Designing a nanobody against a DUF4375 domain-containing protein

The target is a DUF4375 domain-containing protein from Actinoplanes.

Target sequence: MADRDVLRDVWNRACEDEGTGVGDRHLSALLLVDGMVQNGGPNHAADSCEPGQIAAAAAAARYFGMGDLAALIEELPTAASDSGDENAEDRLSAAYHRLMPDGERLDAAFAARYDAAPEDFDPVES

Starting nanobody, numbered sequentially along the chain: QVQLVESGGGLVQPGGSLRLSCAASGSDIWTKTMGWYRQAPGKQRELVAHINYYGYTNYADSVKGRFTISRDNAKNTVYLQMNSLKPEDTAVYYCNEVILATGRGLYGGPDEYKSWGQGTQVTVSS

Backbone model:
Amino acid sequence: MADRDVLRDVWNRACEDEGTGVGDRHLSALLLVDGMVQNGGPNHAADSCEPGQIAAAAAAARYFGMGDLAALIEELPTAASDSGDENAEDRLSAAYHRLMPDGERLDAAFAARYDAAPEDFDPVES
Amino acid sequence: QVQLVESGGGLVQPGGSLRLSCAASGSDIWTKTMGWYRQAPGKQRELVAHINYYGYTNYADSVKGRFTISRDNAKNTVYLQMNSLKPEDTAVYYCNEVILATGRGLYGGPDEYKSWGQGTQVTVSS
Repeated sequence: MADRDVLRDVWNRACEDEGTGVGDRHLSALLLVDGMVQNGGPNHAADSCEPGQIAAAAAAARYFGMGDLAALIEELPTAASDSGDENAEDRLSAAYHRLMPDGERLDAAFAARYDAAPEDFDPVES
Repeated sequence: QVQLVESGGGLVQPGGSLRLSCAASGSDIWTKTMGWYRQAPGKQRELVAHINYYGYTNYADSVKGRFTISRDNAKNTVYLQMNSLKPEDTAVYYCNEVILATGRGLYGGPDEYKSWGQGTQVTVSS
């Protein structure tokens, strides 16, 4: 099991979009979109993110073993202001909150991936 | 159990500034959305600012442009810089985790599942 101080450093690095390992890149991609949904909802994420960022976050969710979240992330563009789907925001908000009521699921999935494949992440200084 | 200790309050004149601190112990807060709440006499506690674990911030309209929330995950601490203080900012200020009911920018709900610190009094009076 990885030290919580190590996990914190990797997480904080990912929030700054740093780190070059495949795990670092996935964590950064997922945190960006998840953070936007958690802060301002599916509409905010859909209006703020490029399609490539949505796709990268979905791939990252799959990397972390959250296929249900990945599918939901792929639906986020239907909440965009110009999408014409007037019920998407309410539907996606409820579905997203059910899967990700807070950050604990992502924390656990990240910790599990780090433990299974620490080489996917850049080293942290001791 | 997480314990939260608020500090930095005091008596200031209108237009003054204060910096509040919230030190957490007993649990790491770096994967959580953290917020500052305030409660004036005879009023319900209200969320005035929050910062999510990715670092995105949100503010109540009444404080936007005057207050700045920040976090230092290494110190397990959240801050609130309050500038241009007004008498209506007078309240006891508390920090805690924010659990959004949906992803559409709803602020945290009642405190039925939360443990609160003592808070720190802010008084803005000439």

All structures and binding effects described here are computed, not measured.

Round 1 makes W30Y+K32H+Y54D+G103N in the binder. W30, in CDR1, rests on target R4, L7, R8 and W11, and Y54, in CDR2, on target C15, L31 and L32. Binder K32 grazes target E104, and binder G103, in CDR3, grazes target V37, G41 and S93. Modeling suggests that these changes cost the binder much of its affinity, so the starting design remains the current lead. No reliable pose emerges. Putting a charged aspartate against a hydrophobic patch is a plausible cause, though the changes cannot be separated.

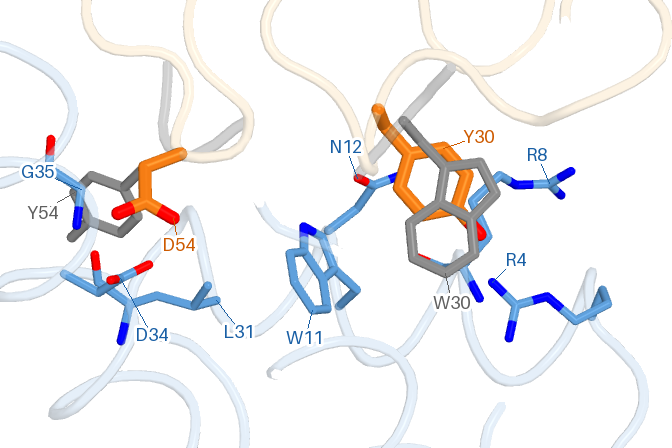
Y54D and W30Y, laid onto the earlier pose near target R8, W11 and L31, with old side chains gray, new ones orange and target residues blue. These views use one predicted model apiece and draw its polar contacts as dashes; the discussion ignores those that don't recur across predictions.

Round 2 tries W30M+Y54W+Y56V+T57V. Besides W30 and Y54, this replaces Y56, which lies on target G35, M36 and N39, and T57, which brushes target N39. With these installed, the nanobody is predicted to be an inferior binder, and they are dropped. The model cannot place it with confidence. All the new side chains are hydrophobic, so shape may matter as well as greasiness.

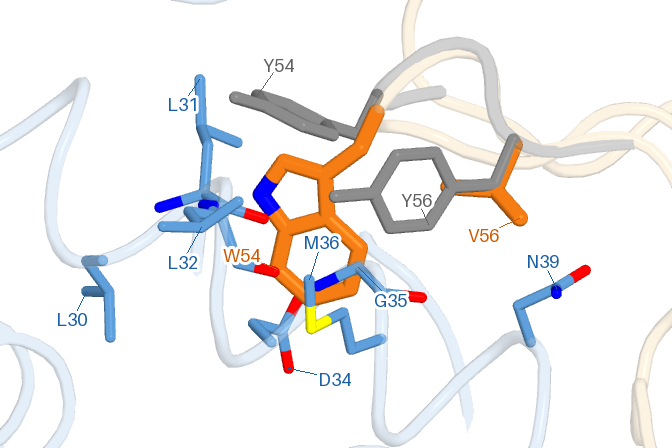
Y54W and Y56V, laid onto the earlier pose beside target L31, L32, M36 and N39.

Round 3 brings D28G+Y54Q+E97D+R104Q. Binder D28 lightly touches target R4, Y54 covers the leucine patch, and E97 sits near the like-charged target D102. Binder R104 leans on target E89 and forms a salt bridge with D90. Once these changes are introduced, the predicted interaction weakens sharply, and the current lead stands. There is no dependable pose, but losing both an aromatic contact and a salt bridge could account for the drop.

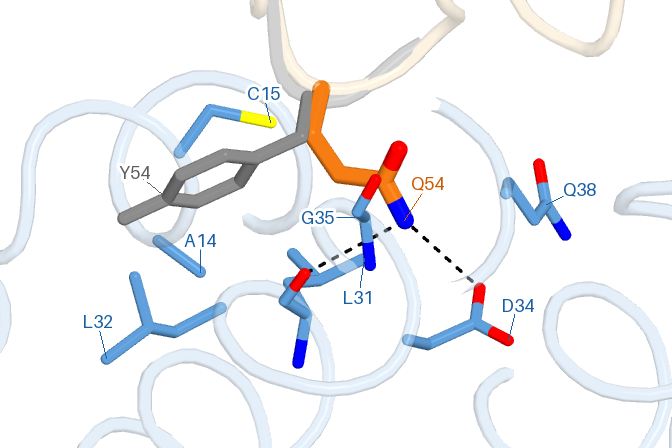
Y54Q near target C15, L31 and L32.

Round 4 tests D28N+T31N+Y53L+A101Y. Binder T31 contacts target W11 and D107, while Y53 sits against target W11, L31 and G103 and hydrogen-bonds to D34. Binder D28 and A101 only skim target R4 and H97, respectively. With this set, the computed affinity falls steeply, and nothing is kept. The pose is uncertain. Leucine at 53 offers no side-chain hydrogen bond, and tyrosine adds considerable bulk at 101, so either might contribute.

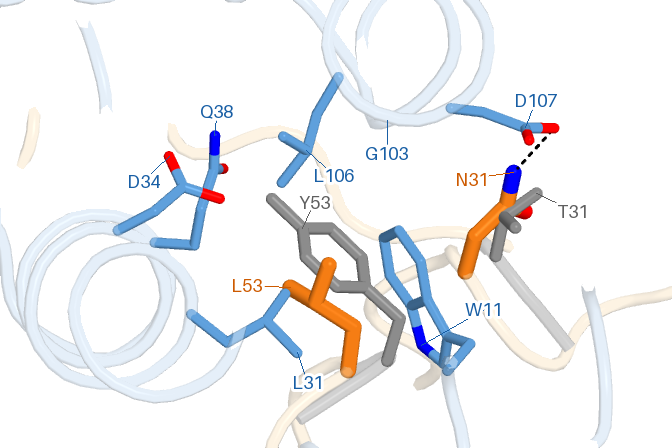
Y53L and T31N near target W11, L31, D34 and D107.

Round 5 is Y53F+A101L, which removes the hydroxyl from the binder tyrosine bonded to target D34 and enlarges the alanine beside target H97. Against the target, this form is predicted to perform far worse than the current lead and is set aside. Again no trustworthy pose results. As in round 4, a nonpolar residue at 53 comes with a larger one at 101, leaving their effects entangled.

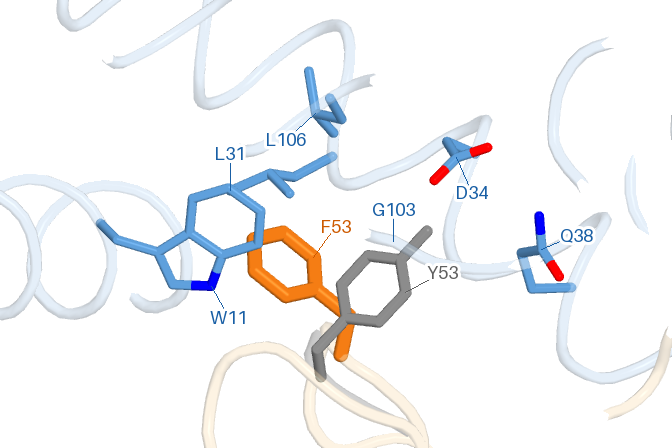
Y53F, laid onto the earlier pose near target W11, L31 and D34.

Round 6 makes the single change T31F, at the CDR1 threonine touching target W11 and D107. Modeling suggests that the binder gains affinity, and this variant becomes the current lead. F31 keeps those contacts and also reaches target G103 and E104. Binder Y53 gives up its contact with target G103 and gains a hydrogen bond to the backbone of target G35. The ring probably fills space beside the target's tryptophan that threonine left open.

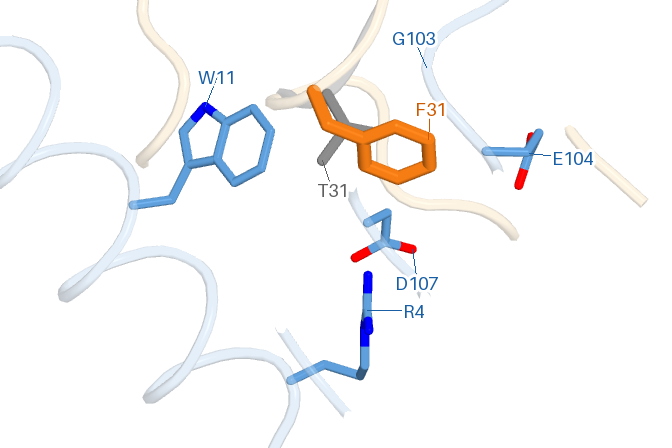
T31F among target W11, G103, E104 and D107.

Round 7 tries D28W. In the current lead, this CDR1 aspartate forms a salt bridge with target R4. With D28W installed, the nanobody is expected to be a poorer binder, so D28 stays. The tryptophan does lie against R4, but that contact apparently fails to make up for the lost charge pair.

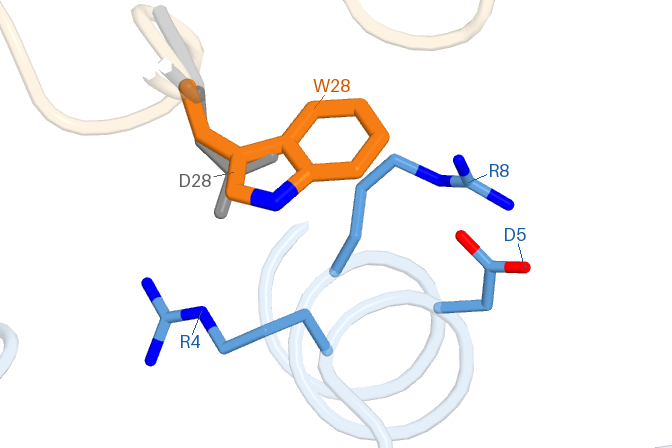
D28W beside target R4, D5 and R8.

Round 8 combines F31L+N52F+Y53F+E97K. Binder F31 occupies its site by target W11, and N52 hydrogen-bonds to the backbone of target G35. Y53 contacts target W11 and L31 and bonds to D34 and the backbone of L31 and G35, while binder E97 remains near target D102. Once these changes are in, the modeled interaction weakens greatly, and the current lead is unchanged. No convincing pose is found. Any relief of charge repulsion at 97 may be outweighed by losing the ring at 31 and the polar groups at 52 and 53.

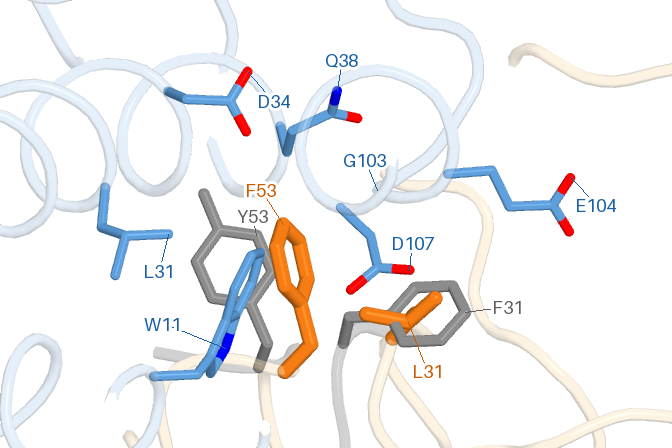
Y53F and F31L near target W11, D34, G103 and D107.

Round 9 tests K32F alone, replacing the CDR1 lysine that grazes target E104. With K32F, the predicted affinity falls a long way, and the lysine is retained. F32 presses against target D102 and E104. Both are acidic, so the likely problem is that a nonpolar ring crowds carboxylates that previously had a positive charge nearby.

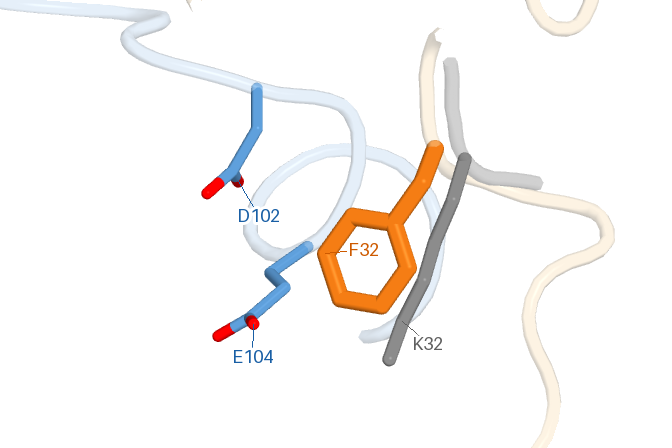
K32F beside target D102 and E104.

Round 10 makes W30F+Y56M. Binder W30 rests on target R4, L7, R8 and W11, and Y56 on target G35, M36 and N39. Against the target, this form is predicted to outperform the current lead and takes its place. F30 loses touch with L7 but keeps the other contacts and adds a backbone hydrogen bond to W11. M56 covers the same residues as the tyrosine did, perhaps fitting them better through its flexibility. This round alone cannot divide the credit.

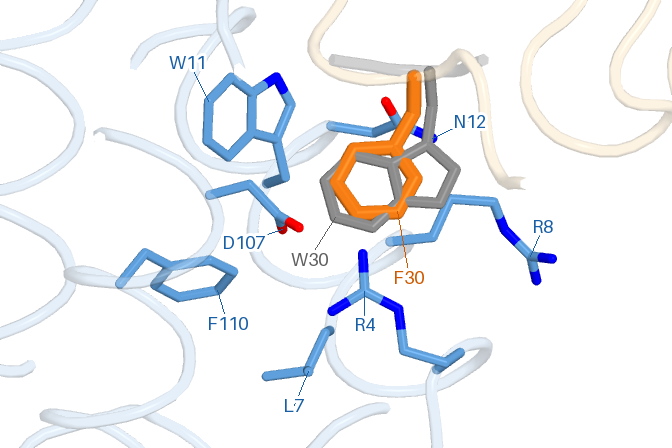
W30F near target R4, L7, R8 and W11.

Round 11 tries Y53N+T57N in CDR2. Y53 has its contacts and hydrogen bonds around target W11, L31, D34 and G35, and T57 brushes target N39. Modeling suggests that the binder retains about the same affinity, and the current lead is kept. N53 touches target W11 and makes a backbone hydrogen bond to it, N57 still only brushes N39, and binder framework residue N73 now rests on target R8. The tyrosine's bond to D34 therefore seems dispensable, possibly because these new contacts compensate.

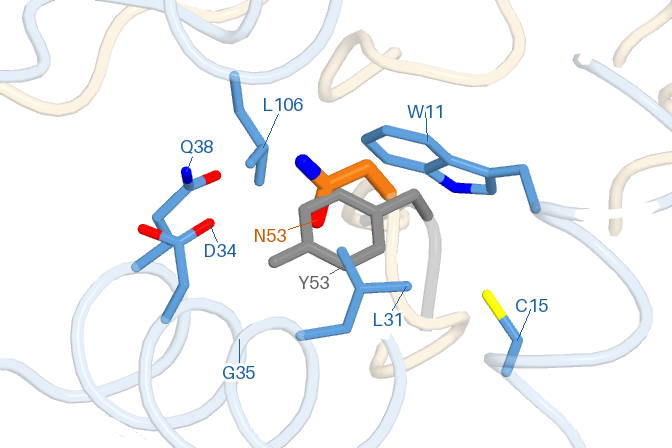
Y53N near target W11, L31, D34 and G35.

Round 12 introduces F31I+K32L+L100S+G103H. Binder F31 lies on target W11, G103, E104 and D107, and K32 now forms a salt bridge with target E104. In CDR3, L100 skims target Q38 and H97, and binder G103 skims target E89 and S93. With these installed, the nanobody is predicted to be a much weaker binder, and they are discarded. I31 reaches only W11 and D107, L32 has no lasting contact, and binder F30 loses its backbone hydrogen bond. S100 and H103 merely graze target H97 and G40, respectively. The CDR1 losses agree with rounds 6 and 9 and probably explain much of the decline.

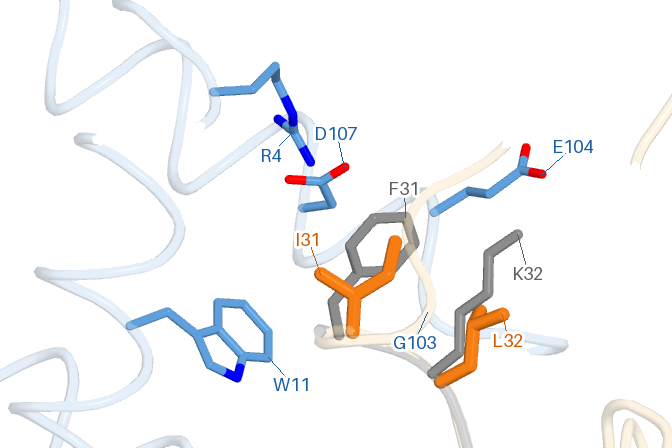
F31I and K32L near target W11, G103, E104 and D107.

Round 13 is F30Q+Y53T+T102L+R104K. Binder F30 and Y53 both contact target W11, T102 touches target S93 and hydrogen-bonds to its backbone, and R104 pairs with target D90. Once these changes are made, the computed interaction weakens severely, so the current lead holds. No pose is reliable enough to interpret, though removing both rings from around W11 is one possible cause.

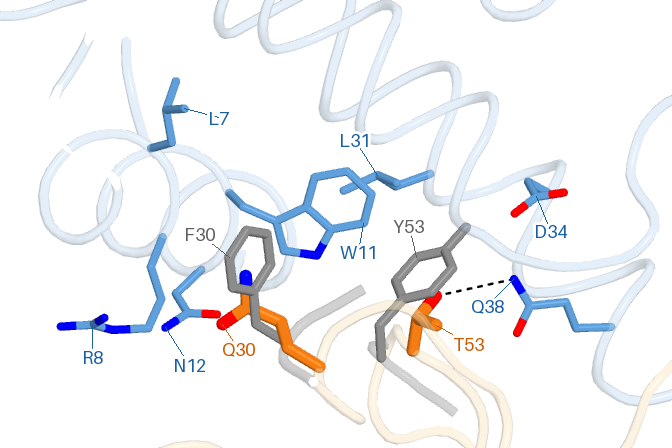
Y53T and F30Q near target R8, W11, L31 and D34.

Round 14 tests A101P, at a CDR3 position with no persistent target contact in the current lead. With A101P, the predicted affinity stays about where it was, and the change is not adopted. Proline makes no lasting contact either, although binder T102 now rests on target H97. The loop appears to tolerate the more rigid backbone.

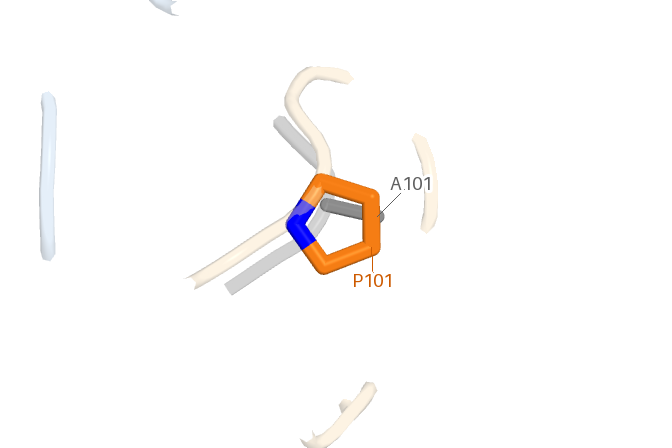
A101P, with no target residue close enough to be drawn.

Round 15 makes F30W, restoring tryptophan where phenylalanine contacts target R4, R8 and W11 and makes a backbone hydrogen bond to W11. Against the target, this form is predicted to perform on a par with the current lead, which keeps F30. W30 regains target L7 but lacks the hydrogen bond, and binder E97 is no longer close to target D102. Since either ring serves, the gain in round 10 probably came mainly from Y56M.

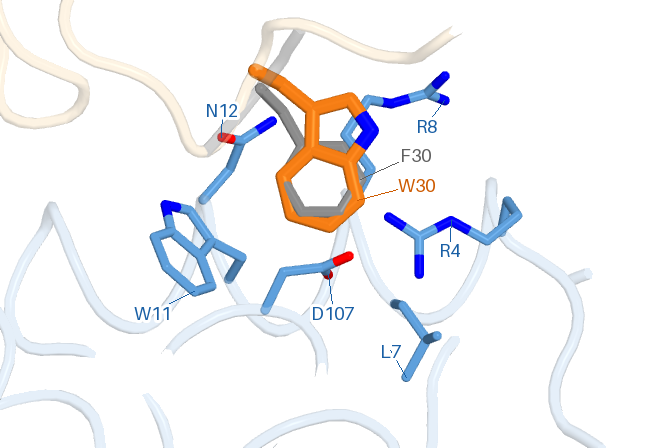
F30W near target R4, L7, R8 and W11.

Round 16 combines Y53N+I99S+A101P+T102S. Binder Y53 sits by target W11, L31, D34 and G35, I99 lies on target D102, A101 has no steady partner, and T102 bonds to the backbone of target S93. Modeling suggests that the binder gains affinity, and this becomes the current lead. N53 contacts W11 as in round 11 and now also hydrogen-bonds to target Q38. Binder S99 grazes target P101, binder P101 grazes target H97, and S102 grazes target S93, A94 and H97. Binder N73 again meets target R8, and R104 adds a salt bridge with target E89. The new polar contacts may explain the gain, but no single change can be credited, as Y53N and A101P appeared earlier only in neutral variants and neither serine is tested alone.

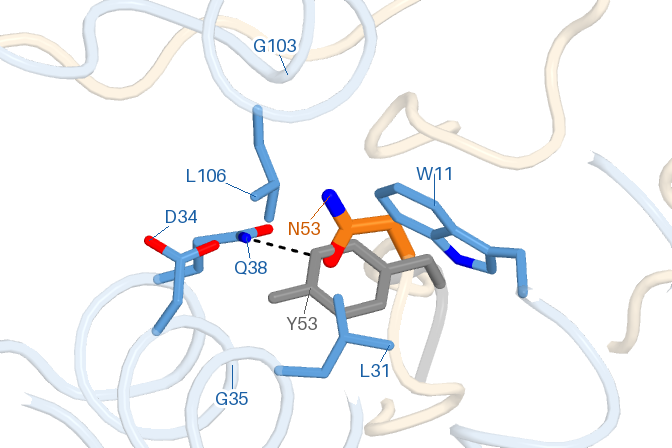
Y53N near target W11, D34, G35 and Q38.

The best design overall is that of round 16, carrying W30F+T31F+Y53N+Y56M+I99S+A101P+T102S. It is predicted to bind far better than the starting nanobody, with moderate confidence in the modeled interface.

Final sequence: QVQLVESGGGLVQPGGSLRLSCAASGSDIFFKTMGWYRQAPGKQRELVAHINNYGMTNYADSVKGRFTISRDNAKNTVYLQMNSLKPEDTAVYYCNEVSLPSGRGLYGGPDEYKSWGQGTQVTVSS

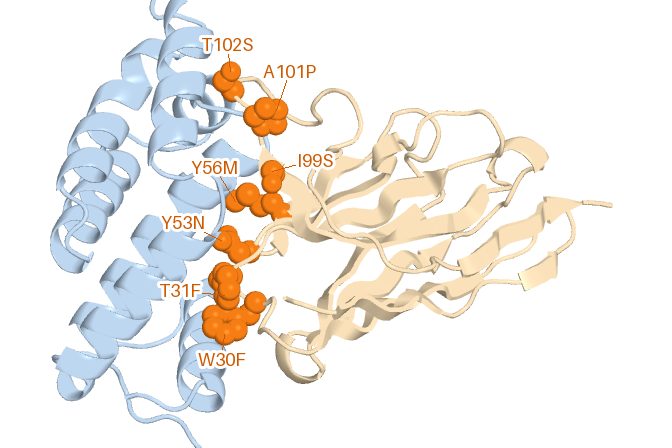
The final complex, with the target pale blue, the binder pale orange and side chains that differ from the start shown as orange spheres.

The predictions favor a binder that surrounds target W11 with aromatic rings, using phenylalanine or tryptophan at 30 and phenylalanine at 31. In CDR2, they favor methionine at 56 over target G35, M36 and N39, and asparagine or tyrosine at 53. Y54 on the target's C15, L31 and L32 patch looks worth keeping, although it is only ever replaced alongside other residues. In the final model, binder T33, N52 and N58 add hydrogen bonds along target G35 to N39, framework N73 bonds to target N12, and L100 contacts target Q38 and H97.

Around this core, the predictions favor complementary charges: binder D28 for target R4, K32 near target E104 and, on less direct evidence, R104 for target E89 and D90. Serines at 99 and 102 and proline at 101 are accommodated. The clearest thing to avoid is trading the charge at 28 or 32 for an aromatic ring. More tentatively, the predictions disfavor nonaromatic residues at 30 and 31, nonpolar ones at 53 and bulky ones at 101.